Interviewer: What chemical problem does this site on the biofilm growth-associated repressor pose?

Designer: It mixes acidic side chains with nonpolar ones, including prolines, a methionine and a tyrosine, across helices and loops. A binder has to cover the greasy surfaces without stripping water from polar groups and leaving them unpaired.

Interviewer: The target sequence is: MKQATDFKLDPMDAAATEAAELLKALSNPGRLRILCALVPGEMSVGDLETALGASQSYVSGQLLRLRNEGLVSCTRDGRNIRYHLADPRVRPLLERIYDIFCPVP

The starting minibinder, 81 residues long, is: MSPEERERMLELIRRLHAKAKARGDRGAAILLHEAFNSIVNGADNRRIWTEFARDALKRDWPDDPEAQELIAYFEAFLRSL

Predicted complex (target, then binder):
């Protein structure tokens, strides 16, 4: 049991909580694949469908979840809506995940 | 494309992937890796990954002779699909 008001909260507990919440948001393979595809640059829903071999409804549903979590955002590029990474912590984390899990060619 | 041309294309992808990682161009490294995997596996998405990788090399690596050679192989590969 912690006594919050008489002691300063441990900053590492707060950082660990924040990191765990971020990792929980990344803990779905489909969401992770979409995020990794966005590391190199912006993509439309159609680009993501084609690149990942996934249906429009699946990709759109995952993008909605990612947007609600603040992990992606979108911009208008002419007639297309293009998605991009929105959380500055995500790109370096995804780059490390890619290096660890994706074998060199 | 001939088996020999395909194998040279794959070797250039490996070389450019390593160079992109060493240079800190993680976007190019990811695109080259995805192009390599999709080509080797004969995946339906090999066209779009090859196009993304080619376009990134054209944009960001205009003066690298190996990148220019790889772009030419990518264009030949795309024509063969």
């Amino acid at each position: 049991m912690k006594q919050a008001t008489d002691f300063k909260l441990d900053p590492m507990d707060a950082a660990a909580t924040e990191a765990a919440e971020l990792l929980k948001a990344l803990s779905n393979p489909g969401r992770l694949r979409i995020l990794c595809a966005l590391v190199p640059g912006e993509m439309s829903v159609g680009d993501l469908e084609t690149a990942l071999g996934a249906s429009q409804s699946y990709v759109s549903g995952q993008l909605l979840r990612l947007r609600n979590e603040g992990l992606v955002s979108c911009t208008r590029d002419g007639r297309n809506i293009r998605y991009h990474l929105a959380d500055p912590r995500v790109r370096p984390l995804l780059e490390r995940i890619y290096d660890i899990f994706c074998p060199v060619p | 494309m001939s088996p020999e041309e395909r194998e040279r294309m794959l070797e250039l992808i490996r070389r450019l992937h390593a160079k992109a990682k060493a240079r800190g161009d993680r976007g190019a490294a990811i695109l080259l890796h995805e192009a390599f995997n999709s080509i080797v596996n004969g995946a339906d998405n090999r066209r779009i990954w090859t196009e993304f990788a080619r376009d990134a090399l054209k944009r960001d690596w205009p003066d690298d002779p190996e990148a220019q050679e790889l772009i030419a192989y990518f264009e030949a590969f795309l024509r063969s699909l």

What kind of evidence do we have?

Designer: Every structure and binding outcome here is predicted, and none is measured. Each variant is compared with the baseline, the best design so far.

Interviewer: With R26K and H33Y in the binder, what outcome would you anticipate?

Designer: A predicted improvement, and both enter the baseline. K26 keeps arginine's salt bridge to target D99. Y33 gives up histidine's hydrogen bonds to target Y98 and P103, but lies against Y98, C102, P103 and V104, while binder R14 gains a hydrogen bond to the target's P105 backbone. The larger ring may suit this nonpolar tail, though neither mutation can be credited alone.

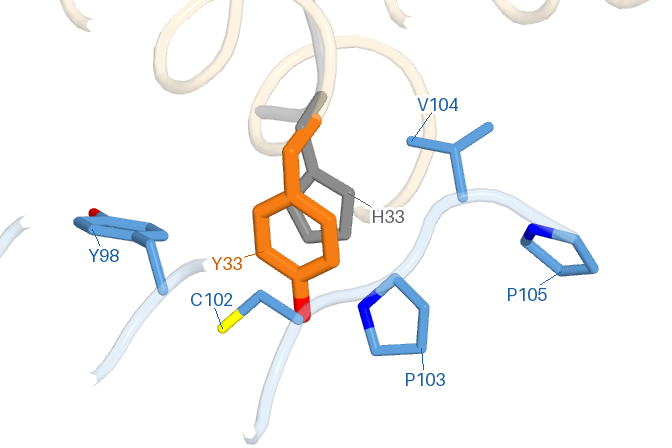
H33Y beside target Y98 and C102 through P105, with the old side chain gray, the new one orange and target residues blue. Only one of the repeated predictions is pictured each time, with dashes for its possible hydrogen bonds; some don't hold up in repeat predictions, and the text doesn't count them.

Interviewer: Would F36Y tighten or loosen the grip on the target?

Designer: Likely neither, by prediction, so the baseline stands. Either ring rests on target V104 and P105, and the added hydroxyl finds no hydrogen-bond partner on the target. Binder R14 loses its bond to the P105 backbone.

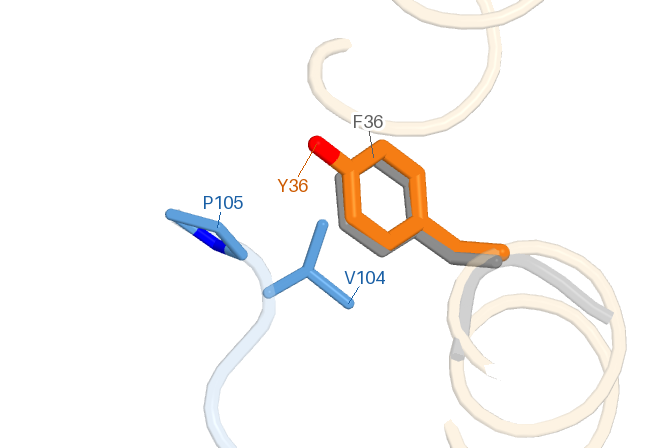
F36Y beside target V104 and P105.

Interviewer: Give a verdict on R14T: tighter, looser or the same?

Designer: Looser in the model, so R14 stays. Arginine touches target V104 and P105 and hydrogen-bonds to the P105 backbone, whereas threonine reaches only V104. It is probably too short to hold the end of the tail.

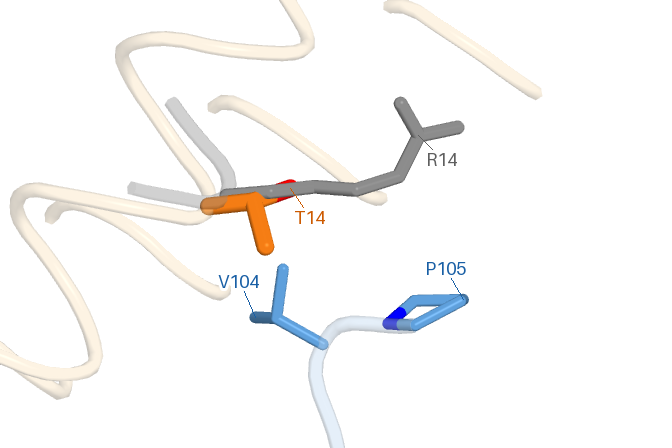
R14T beside target V104 and P105.

Interviewer: Are H17D and I48F together expected to increase affinity?

Designer: No, a large decrease is expected, and the pair is dropped. In the baseline, H17 touches target V104, and I48 meets target D47, T50 and A51. The variant cannot be placed reliably, so there are no new contacts to show which mutation is responsible.

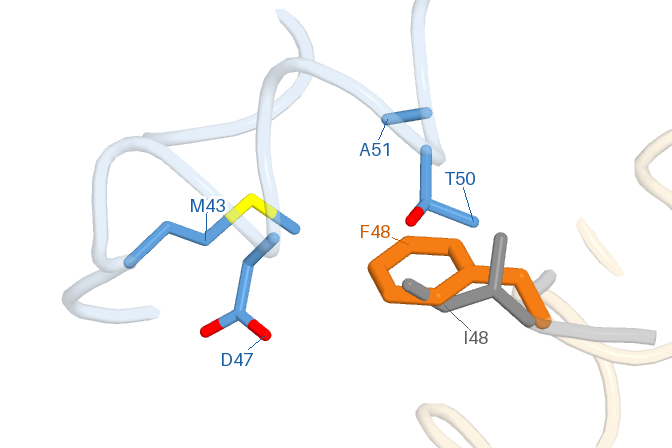
I48F beside target M43, D47, T50 and A51.

Interviewer: If Y33L and F52S were the only differences from the baseline, would binding remain the same?

Designer: No, it is predicted to fall sharply, and neither is kept. Y33 covers target Y98 and the tail, while F52 covers target M43 and D47. No dependable complex emerges, perhaps because removing both rings weakens separate patches at once.

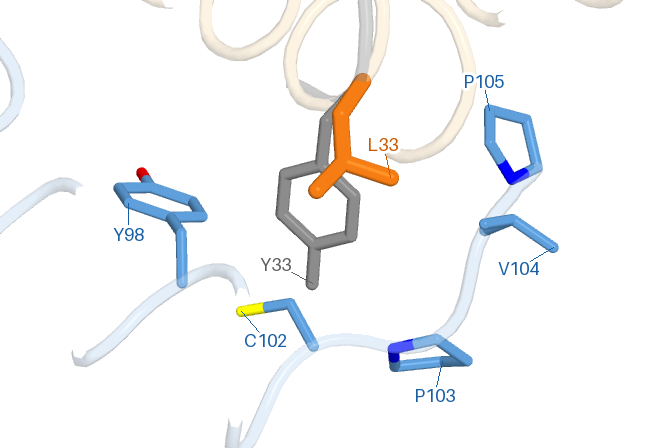
Y33L beside target Y98 and C102 through P105.

Interviewer: Does Y33L combined with W49F and F52L impair binding?

Designer: Yes, predicted binding is badly impaired, and the baseline holds. Besides removing those same rings, this replaces W49, which touches target A37 and A51 and hydrogen-bonds to the A51 backbone. Phenylalanine's side chain cannot donate such a bond. Lost aromatic surface is a plausible cause, but the variant's placement is uncertain.

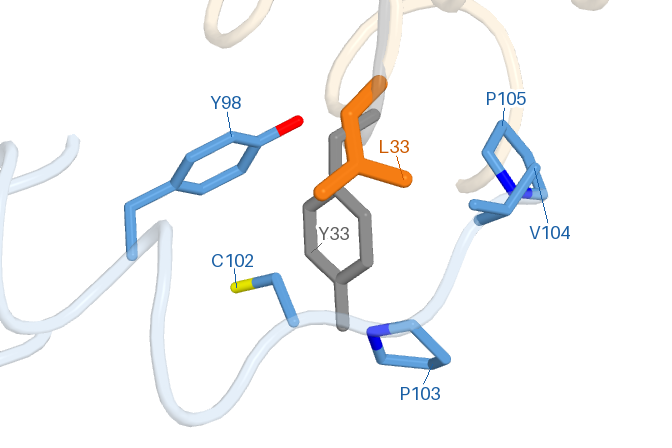
Y33L with target Y98, C102, P103, V104 and P105.

Interviewer: What would you anticipate from R14M with E34K?

Designer: A steep predicted decline, so both are discarded. Methionine cannot make arginine's side-chain hydrogen bonds near target P105, and lysine reverses the charge where E34 hydrogen-bonds to target Y98. Either could matter, and there is no trustworthy bound structure to decide between them.

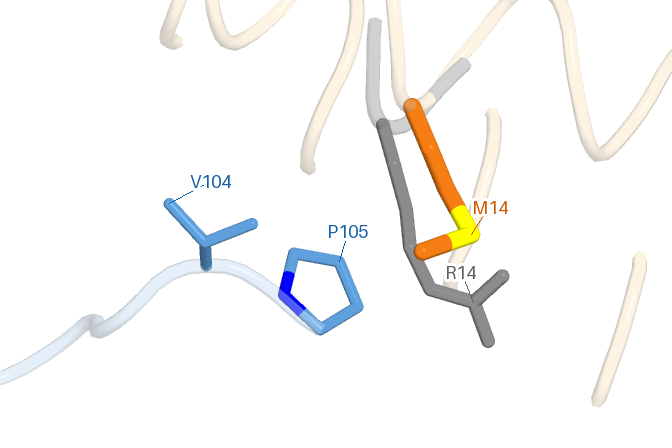
R14M beside target V104 and P105.

Interviewer: Would I30Q with Y33I tighten or loosen the grip?

Designer: Loosen it greatly, the prediction says, and neither goes forward. I30 sits against target V39, P40 and Y98, a largely nonpolar surface that probably suits glutamine's amide poorly. Isoleucine at 33 also offers the target's tail less surface than tyrosine. That is inference, since the model settles on no convincing arrangement.

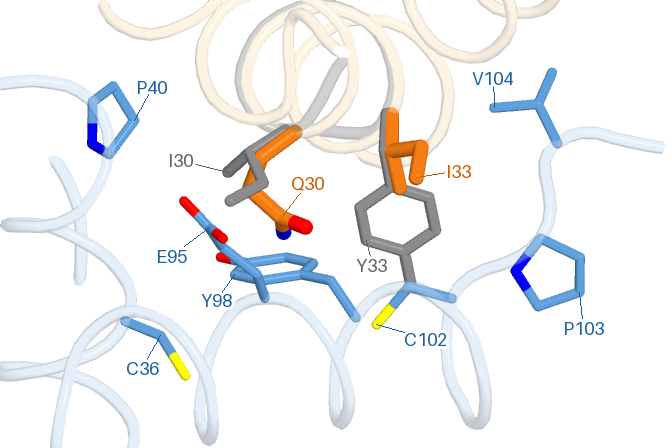
I30Q and Y33I, with the variant laid onto the earlier design's pose, near target P40, Y98, C102 and V104.

Interviewer: What is your verdict on A18E, K26Y and F36Y together?

Designer: Tighter, as modelled, and all three join the baseline. E18 reaches target V104, where alanine has no steady contact. Y26 gives up the salt bridge but lies along target E95, Y98 and D99, hydrogen-bonding to R96 and D99. Y36 keeps target P105 and leaves V104. Binder H17 and the A29 backbone gain hydrogen bonds to target Y98, while binder R14 loses its bond to the tail. Tyrosine at 26 may help by combining packing with polar bonding, but its share is not isolated.

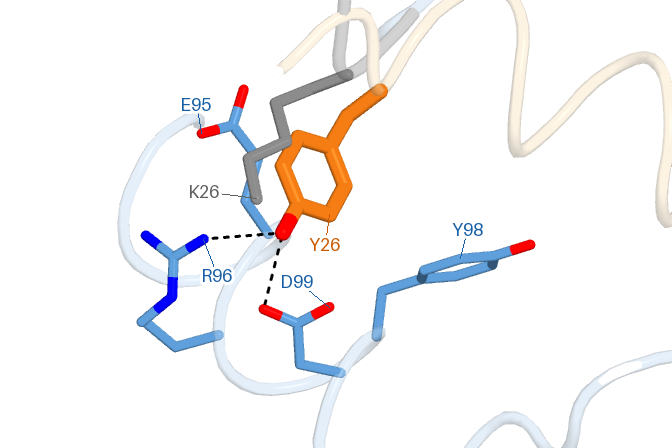
K26Y beside target E95, R96, Y98 and D99.

Interviewer: Are G27L and Y36W expected to increase affinity?

Designer: No, a large decrease is expected, so neither stays. G27 only grazes target V39 and P40. Leucine rests on V39, and W36 adds target V104 to P105. Yet the binder shifts, losing the hydrogen bonds from its H17 to target Y98 and its Y26 to target R96. The extra bulk may push it out of register.

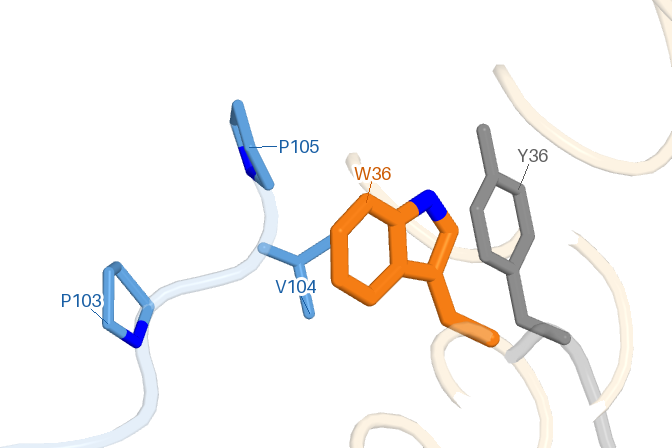
Y36W beside target P103, V104 and P105.

Interviewer: If E34F were the only difference, would binding remain the same?

Designer: No, it is predicted to decrease, so E34 remains. In this baseline, the glutamate forms a salt bridge with target R33, whereas phenylalanine finds no lasting contact. Binder Y33 gains packing against target Y98 and C102, apparently too little to repay the lost charge pair.

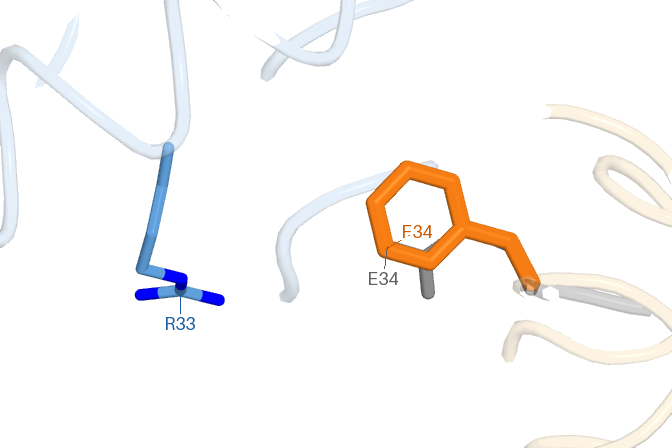
E34F beside target R33.

Interviewer: Does I48F on its own impair binding?

Designer: No, it improves predicted binding and enters the baseline. Isoleucine here touches target T50 and A51, and the ring extends that to M43 and D47. Binder W49 also reaches target M43, though it loses its hydrogen bond to A51, and binder N45 gains one to the target's T50 backbone. Methionine packs well against aromatic rings, which may explain the gain. This casts suspicion on H17D in the earlier pairing, although the baseline differs.

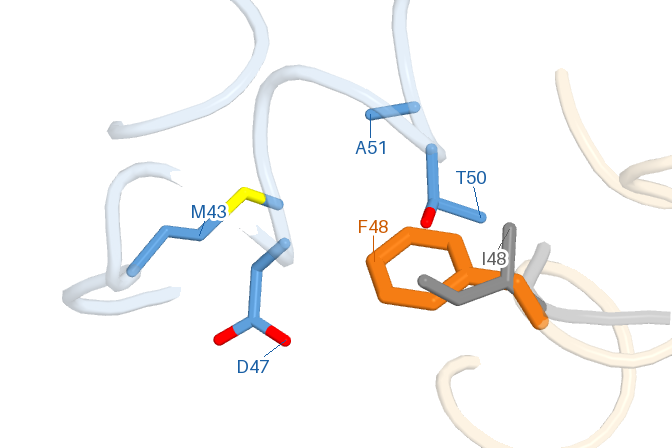
I48F with target M43, D47, T50 and A51.

Interviewer: What outcome would you anticipate from Y33W with R59I?

Designer: A large computed decline, leaving the baseline unchanged. Y33 now rests on target P103 and P105, while R59 only brushes target P40. Tryptophan may be too bulky there, but the variant has no reliable docked position, and R59I could contribute too.

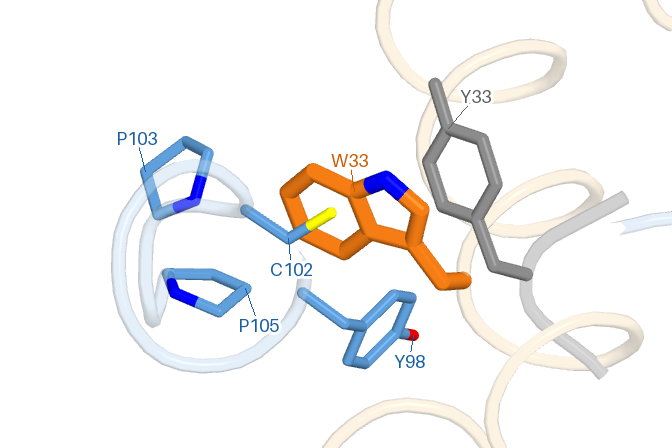
Y33W beside target Y98, C102, P103 and P105.

Interviewer: Would K21R, G27W and N45S tighten or loosen the grip?

Designer: Loosen it severely, by prediction, so none is retained. In the baseline, K21 leans on target Y98, G27 lies close to target V39 and P40, and N45 hydrogen-bonds to the target backbone at T50 and A51. Tryptophan might crowd the interface, and serine might fall short, but no credible complex is available to confirm either.

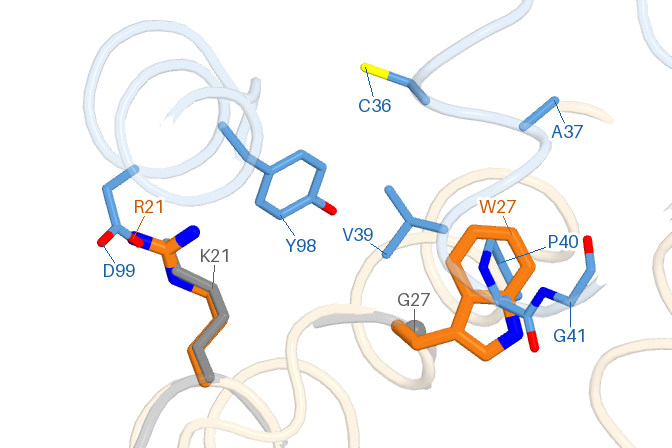
G27W and K21R, with the variant laid onto the earlier design's pose, near target V39, P40, Y98 and D99.

Interviewer: Give a verdict on Y33M, F48L and W49F.

Designer: Much looser in the prediction, and all are set aside. Each covers less of the target: M33 loses P103, L48 loses M43 and D47, and F49 loses M43. Binder N45 also loses its bond to target T50. Thinner packing on both patches probably explains the decline.

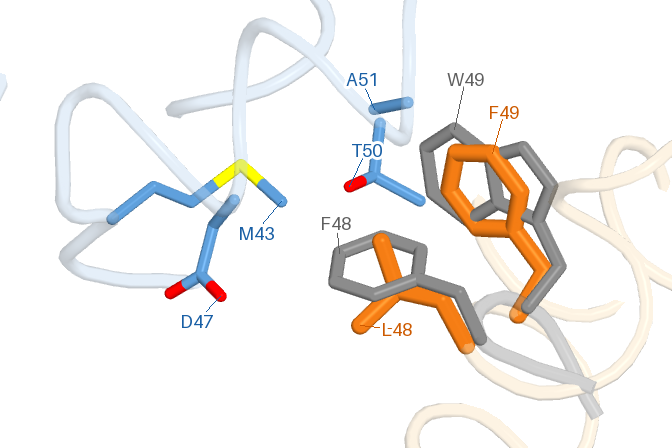
F48L and W49F beside target M43, D47, T50 and A51.

Interviewer: Are K21Q, Y26H and L31I expected to increase affinity?

Designer: No, a large decrease is expected, and the baseline stays. Q21 leaves target Y98 and scarcely reaches D99. H26 keeps only target E95, losing Y98 and D99, while I31 still meets target P40. The hydrogen bonds from binder H17 and A29 to target Y98 vanish too, suggesting that the network around that tyrosine comes apart.

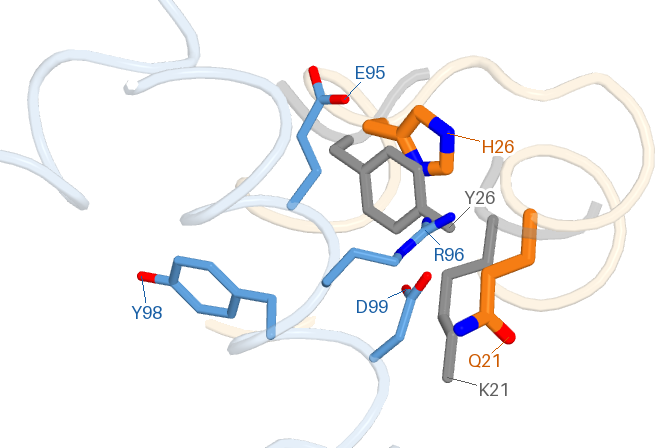
Y26H and K21Q beside target E95, R96, Y98 and D99.

Interviewer: Which design comes out best overall?

Designer: The one carrying A18E, R26Y, H33Y, F36Y and I48F relative to the start. It is predicted to bind far better, with a confidently modelled interface.

Its sequence is: MSPEERERMLELIRRLHEKAKARGDYGAAILLYEAYNSIVNGADNRRFWTEFARDALKRDWPDDPEAQELIAYFEAFLRSL

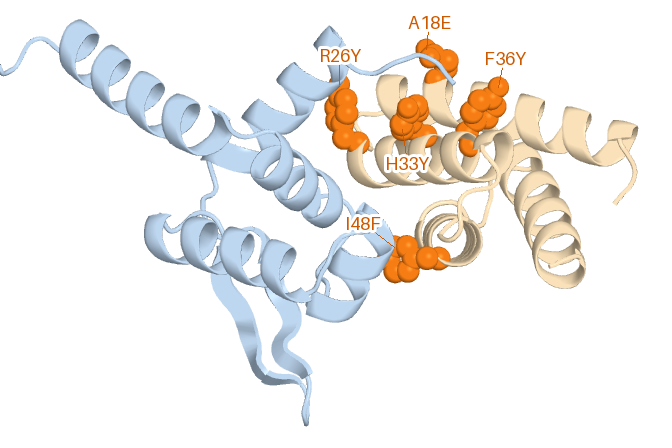
The final complex, with the target pale blue, the binder pale orange and side chains that differ from the start as orange spheres.

Interviewer: So what does this target want from a binder?

Designer: The predictions favor aromatic packing bordered by polar bonds. On the binder's third helix, F48, W49 and F52 gather around target M43, with the clearest evidence for F48, while nearby N45 bonds to the target backbone. Nonpolar binder I30 and L31 cover target P40. Binder H17, K21, Y26 and the A29 backbone surround target Y98, with Y26 also bonding to target D99. Binder R14, Y33 and Y36 hold the proline-rich tail, although phenylalanine at 36 does about as well when compared directly.

They also favor keeping arginine's reach at binder position 14 and an acid at 34. More tentatively, because these mutations come in groups, they argue against bulk at 27, an acid at 17, a polar side chain at 30, smaller residues in the aromatic cluster, and replacing the tyrosines at 26 and 33.